A binder for this site on the Trp operon repressor of Fastidiosibacteraceae must cover hydrophobic side chains that lie among charged and polar ones, many of them acidic. Burying nonpolar surface is favorable, but burying a polar group without a partner is costly. All structures and binding outcomes here come from computation rather than measurement.

The target sequence is: MIMESNWKSLVKLLQQTNDETEMTKLLDFLFTLEEKHQISNRYALAELMILGEKPQREIAKNLGVSISTVTRCSNALKVLPDEIKQKFIQPQSQKS

The starting binder, a nanobody, is: EVQLVESGGGLVQAGGSLRLSCVASGITGGLYGMAWYRQPPGNERDWVATILRYPPLYADSVKGRFTVSRDNAKNTLYLQMNSLEPEDTATYYCWDYRRKIWGQGTLVTVSS

Folding the sequences together gives this model.
Amino acid sequence: MIMESNWKSLVKLLQQTNDETEMTKLLDFLFTLEEKHQISNRYALAELMILGEKPQREIAKNLGVSISTVTRCSNALKVLPDEIKQKFIQPQSQKS
Amino acid sequence: EVQLVESGGGLVQAGGSLRLSCVASGITGGLYGMAWYRQPPGNERDWVATILRYPPLYADSVKGRFTVSRDNAKNTLYLQMNSLEPEDTATYYCWDYRRKIWGQGTLVTVSS
């Protein structure tokens, strides 16, 4: 399908982008402000849920997200491979 | 103040086993989220295993061979490494997610 072809091409473009400034410019072009907010919240939610130090209700309250958003993230995390999960909690200063 | 010290590394034949320890000193609240990383000679530091509240997470290359565990009474993180391969040769580091500190590392050499 043409939608899957475009998605694969986008993934390749992102994979080939190594510079943080260039990556930021690409993502700023591809996403609206609302989309960036939603994705940033999903990232923060996933990180906090994987770490598991806080109850989910506290996480939802602190991020200003609904319980249904938390539930969707929890379900998505159940099927995520271990190597992908750990990327959300990796030490930032030590990534290559 | 808070320090992580790894031990248990050494030279071992392929197919052998080692148990690494990571002792946290200066801690009053116990361990929670901890991980093992390894740095092969001349390479970047790679993720090995993570232990949090839920079942541990493992890199694909070590699943079934390595087991991470912790003993909060001793403030110690362990890595049991079985069926070691030469590709497991690396300096192994522990990481504390809450305190964001690394240990000093312990060298594991697996000979064929």
């Amino acid at each position: 399908m043409i939608m899957e072809s475009n998605w694969k091409s986008l993934v390749k473009l992102l994979q080939q982008t190594n510079d943080e400034t260039e990556m930021t410019k690409l993502l700023d072009f591809l996403f609206t402000l609302e989309e960036k907010h939603q994705i940033s919240n999903r990232y923060a939610l996933a990180e906090l849920m994987i770490l598991g130090e806080k109850p989910q209700r506290e996480i939802a309250k602190n991020l200003g997200v609904s319980i249904s958003t938390v539930t969707r993230c929890s379900n998505a995390l159940k099927v995520l491979p271990d190597e992908i999960k750990q990327k959300f909690i990796q030490p930032q200063s030590q990534k290559s | 103040e808070v320090q992580l010290v790894e031990s248990g590394g050494g030279l071992v034949q392929a197919g052998g086993s080692l148990r690494l320890s990571c002792v946290a000193s200066g801690i009053t609240g116990g361990l929670y989220g901890m991980a093992w990383y390894r740095q092969p000679p001349g390479n970047e530091r790679d993720w090995v295993a993570t232990i949090l509240r839920y079942p541990p997470l493992y890199a694909d290359s070590v699943k079934g061979r390595f087991t991470v565990s912790r003993d909060n009474a001793k403030n110690t993180l362990y890595l049991q490494m079985n069926s070691l391969e030469p590709e497991d040769t690396a300096t192994y580091y522990c990481w504390d997610y809450r305190r964001k500190i690394w240990g000093q590392g312990t060298l594991v050499t697996v000979s064929s």

Each chain is numbered sequentially, without an antibody numbering scheme. The binder's CDR loops meet target I50, L51, E53 and I89, while its CDR2 and framework cover target D82, E83, K85, Q86 and P91. Each design changes the best binder so far, called the parent sequence.

The first design combines G33P in CDR1 with Y97R in CDR3. G33 has no lasting contact, and Y97 rests on target L51 and I89. The prediction is that this variant binds better, and it becomes the parent sequence. P33 meets target L51. R97 keeps the tyrosine's contacts, adding a salt bridge to target E47 and a hydrogen bond to the I89 backbone. Binder Y37, W47 and T50 gain hydrogen bonds to target Q86, while binder L52 loosens. Arginine's nonpolar stem and charged tip plausibly suit this mixed patch, but neither change is tested alone.

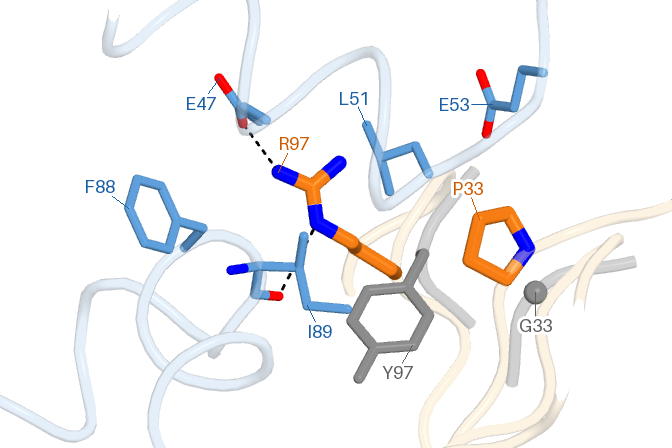
Y97R and G33P near target E47, L51 and I89, with old side chains gray, new ones orange and target residues blue. Each close-up shows one of several predicted models, with close polar atoms joined by dashes; the text goes by what most predictions agree on, which may be fewer bonds.

Next come L52T and L57F in CDR2. L52 grazes target I50, L51 and I89, and L57 lies against target D82 and K85. The computed verdict is a greatly impaired binder. T52 contacts target L51, and F57 extends its reach to target I50 and I89. Additional contacts evidently need not mean a better fit.

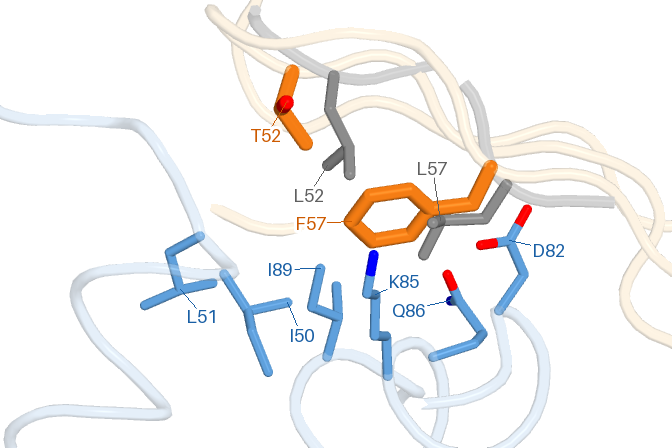
L57F and L52T near target I50, L51, D82 and K85.

Another design joins P33E, R53N and R97S. P33 touches target L51, R53 in CDR2 skims target L51 through E53, and R97 bridges to target E47. Together these are likely a large setback. N53 hydrogen-bonds to the target G52 backbone, but S97 loses the salt bridge. E33 puts an acid against hydrophobic target L51, which may be costly.

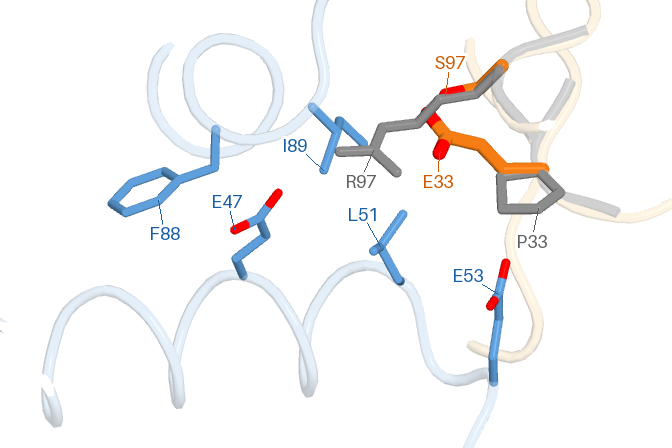
R97S and P33E near target E47, L51 and E53.

L52Y is paired with W95S, which replaces a CDR3 tryptophan lying on target Q90 and P91; L52 has only its light hydrophobic contacts. With both in place, the binder is predicted to fall far below the parent sequence. No reliable binding orientation emerges. Tyrosine may crowd position 52, or serine may leave the target's proline uncovered.

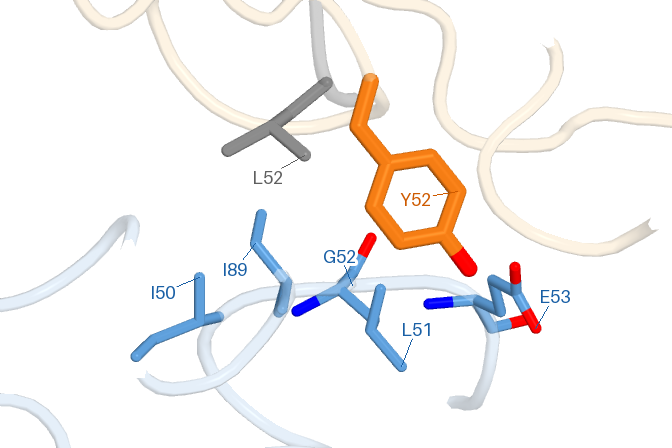
L52Y, laid onto the earlier design's pose, near target I50, L51 and I89.

L57F returns with Y58L in CDR2. L57 touches target D82 and K85, and the backbone of Y58 hydrogen-bonds to that same aspartate. Predicted affinity is lower than that of the parent sequence. The backbone bond survives, as it needs no particular side chain, and F57 again reaches target I50 and I89. The contacts do not explain the decline.

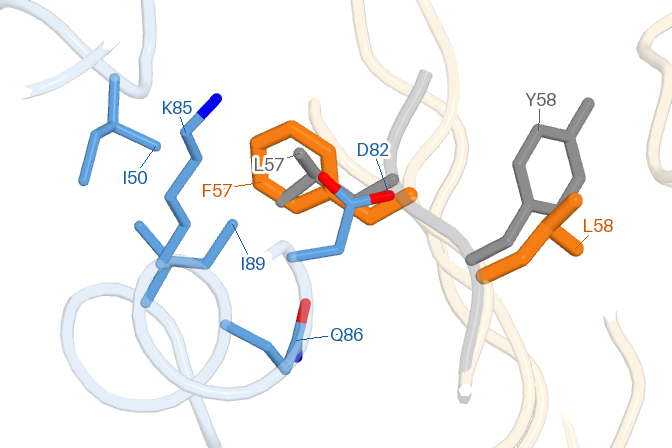
L57F and Y58L near target I50, D82, K85 and I89.

T50M and W95V replace the CDR2 hydrogen bond partner of target Q86 and the ring over target Q90 and P91. This variant is expected to bind much worse. Its placement is uncertain, but methionine lacks threonine's hydroxyl and valine covers far less than tryptophan, so either could be responsible.

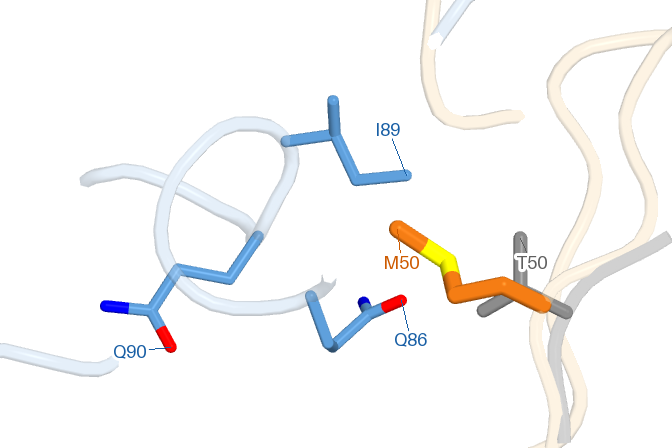
T50M, laid onto the earlier design's pose, near target Q86, I89 and Q90.

L52R, P56F and A59L all fall in CDR2. L52 brushes the hydrophobic patch, P56 brushes target D82, and A59 brushes target E83. The modelled verdict is a severely impaired binder. No dependable complex is obtained, perhaps because the larger side chains cannot fit so near the target.

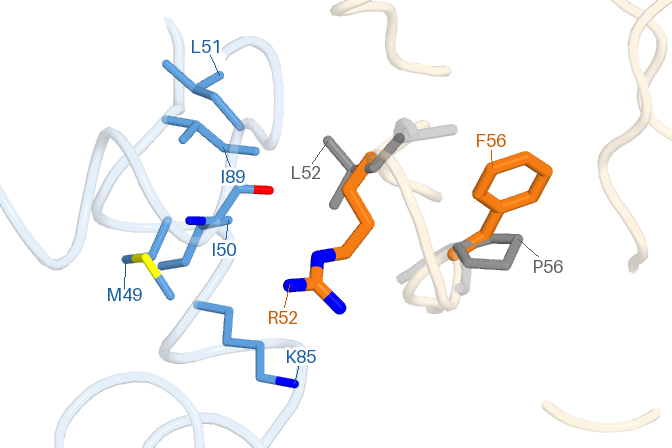
L52R and P56F, laid onto the earlier design's pose, near target I50, L51 and K85.

Y54I in CDR2 accompanies R97S. Y54 touches target G52, and R97 engages target E47, L51 and I89. The pair is predicted to be a wash, and the parent sequence stays. The salt bridge to target E47 and the hydrogen bonds to Q86 disappear. However, binder I54 and L52 meet target I50, and binder P33 meets target I89. New hydrophobic contact may offset the polar losses, so R97 is not indispensable.

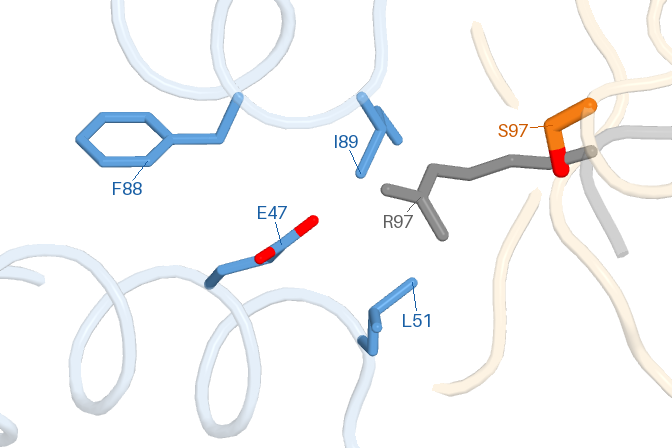
R97S near target E47, L51 and I89.

L57V shortens the side chain beside target D82 and K85, while R97Y returns the partner of target E47 to tyrosine. With these in place, the binder is expected to underperform the parent sequence by far. It cannot be placed with confidence. Tyrosine gives up the positive charge and valine has less reach, but their effects cannot be separated.

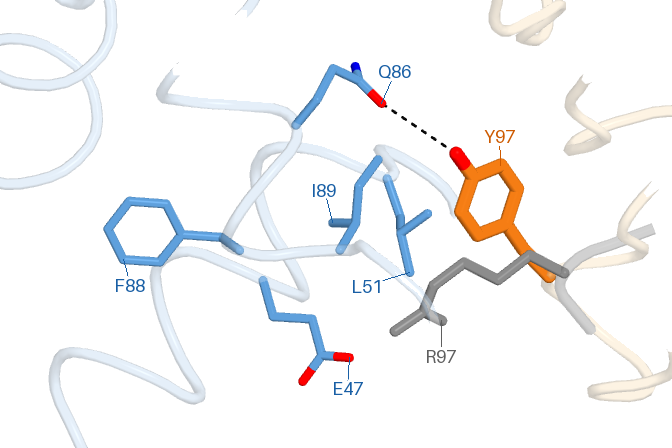
R97Y near target E47, L51 and I89.

Y54Q and P55Q alter neighboring CDR2 residues. Y54 rests on target G52, and P55 makes no lasting contact. The computed affinity is higher, and this becomes the parent sequence. Q54 only grazes target G52 and Q55 stays clear, so direct contacts do not explain the gain. The loop may settle more favorably, since binder L52 now lies against target I50 and L51.

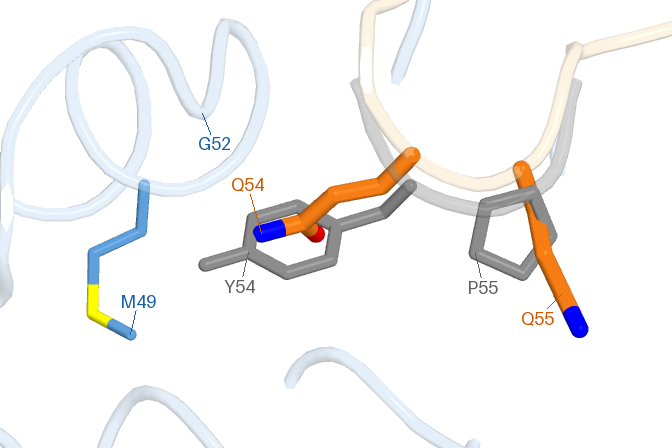
Y54Q and P55Q near target M49 and G52.

The next design combines L31I and P33A in CDR1 with R53K. L31 has no persistent contact, P33 touches target L51, and R53 now touches target E53. The variant is predicted to bind better and is carried forward as the parent sequence. I31 remains off the target, A33 only skims it, and K53 keeps a positive charge by target E53, which binder Y32 also contacts. A subtle adjustment of the loops is plausible, though no single change can be credited.

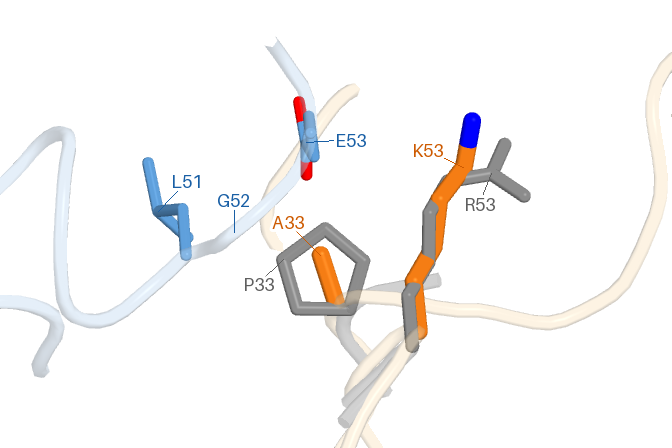
R53K and P33A near target L51, G52 and E53.

L52W and A59I enlarge the residue on target I50 and L51 and the one grazing target E83. The predicted verdict is a much poorer binder. No trustworthy orientation is found, as before when both positions grew, which suggests limited room at one or both.

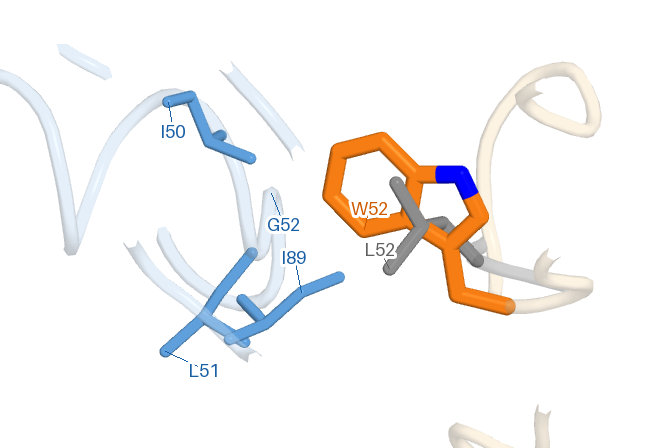
L52W near target I50, L51 and I89.

Y32R, L52S and R97Y replace residues that contact target E53, I50 and L51, and E47, respectively. The combination is likely a setback. R32 touches target E53 without forming a salt bridge. S52 hydrogen-bonds to the target L51 backbone but leaves I50, and Y97 loses target E47. Binder T50 also releases target Q86. These losses probably outweigh the new polar contacts.

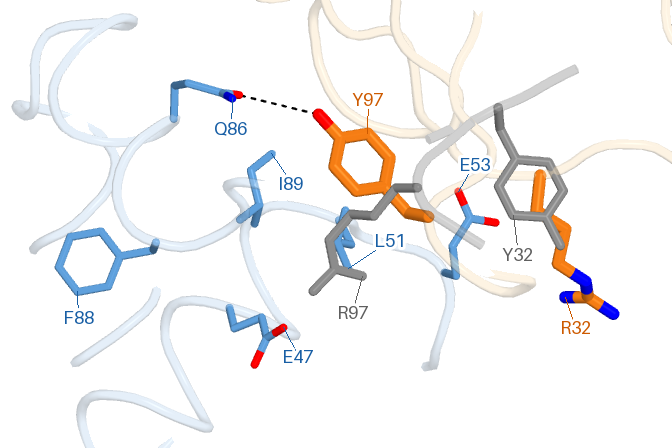
R97Y and Y32R near target E47, L51 and E53.

Y32L, T50Q and L52P change the partners of target E53, Q86, and I50 and L51, respectively. With these in place, the modelled binder falls well short of the parent sequence. L32 still touches target E53, but P52 retains only target L51, and Q50 meets target I89 instead of Q86. Binder Y37 and W47 lose their hydrogen bonds to target Q86 too. The longer glutamine or the rigid proline may disturb that arrangement.

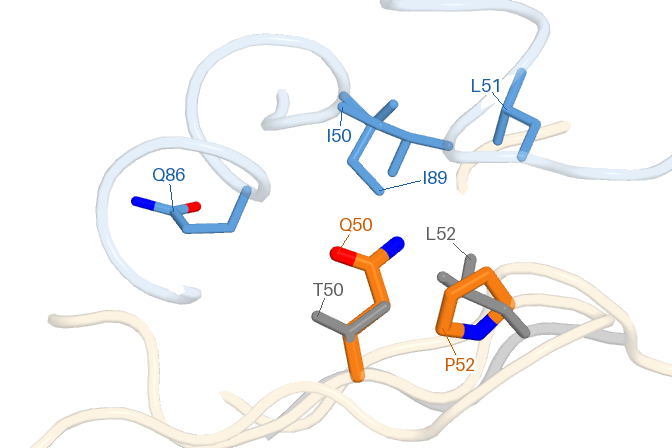
L52P and T50Q near target I50, L51, Q86 and I89.

L52I and L57W replace the leucines on target I50 and L51 and on target D82 and K85. Affinity is predicted to be lower. I52 preserves its contacts, W57 spreads onto target I50, Q86 and I89, and binder Y32 gains hydrogen bonds to the target backbone. Yet the hydrogen bonds to target Q86 vanish, suggesting that the bulky ring shifts the interface.

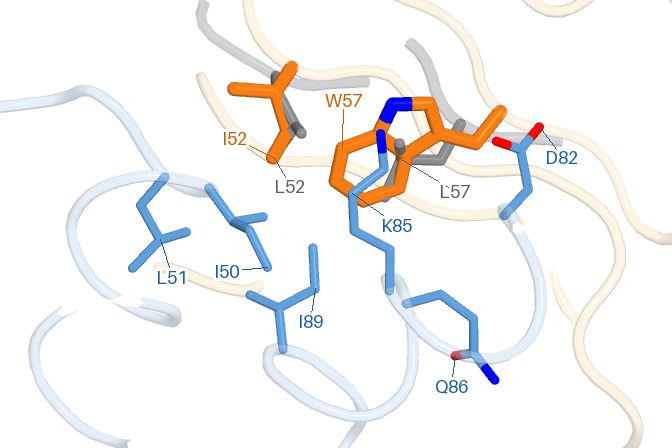
L57W and L52I near target I50, L51, K85 and Q86.

Y32D and L57Y replace the tyrosine on target E53 and the leucine on target D82 and K85. This variant is expected to bind far worse. Y57 additionally reaches target I50, while D32 puts a negative charge near target E53. Repulsion is a likely contributor, although every design with an aromatic residue at 57 has also declined.

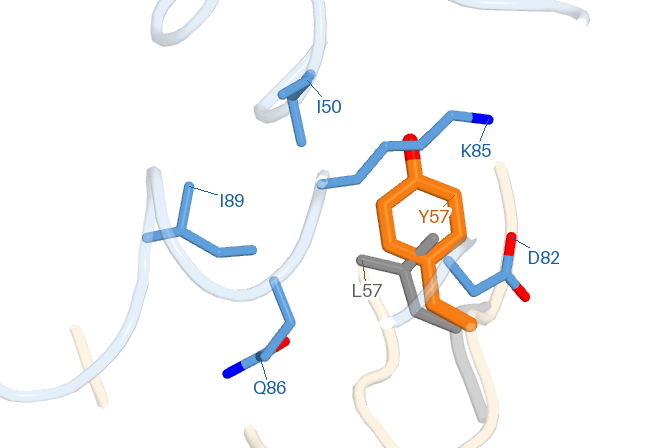
L57Y near target I50, D82 and K85.

The best design overall carries L31I, G33A, R53K, Y54Q, P55Q and Y97R. It has a confidently modelled interface and is predicted to bind far better than the starting binder.

Its sequence is: EVQLVESGGGLVQAGGSLRLSCVASGITGGIYAMAWYRQPPGNERDWVATILKQQPLYADSVKGRFTVSRDNAKNTLYLQMNSLEPEDTATYYCWDRRRKIWGQGTLVTVSS

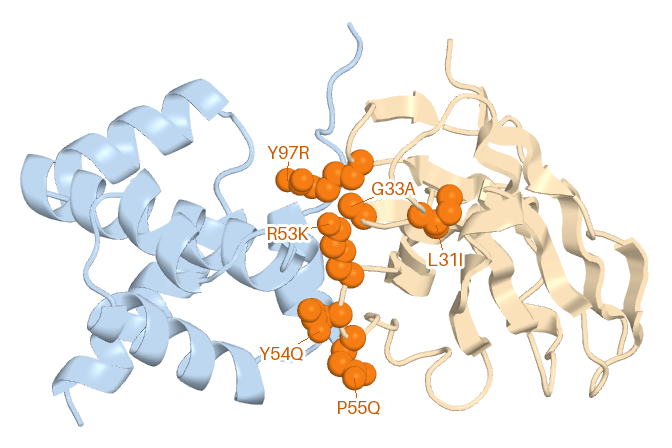
The final complex, with the target pale blue, the binder pale orange and side chains that differ from the start as orange spheres.

The predictions favor moderate hydrophobic side chains matched to the available space: leucine at binder 52 for target I50 and L51, leucine at 57 beside target D82 and K85, and tryptophan at 95 over target P91. Binder Y37, W47 and T50 supply hydrogen bonds to target Q86, while binder Y58 and K63 hold target D82 through a backbone hydrogen bond and a salt bridge. Arginine at 97 suits target E47, L51 and I89, though hydrophobic contact elsewhere may substitute for it. Near target E53, the favored binder has Y32, a small A33 and a basic K53, with glutamines at 54 and 55.

The predictions disfavor acids at binder 32 or 33, aromatic rings at 57, smaller residues at 95, and larger ones at 50, 52 or 59. Because these changes are tested only in combinations, each preference remains an inference.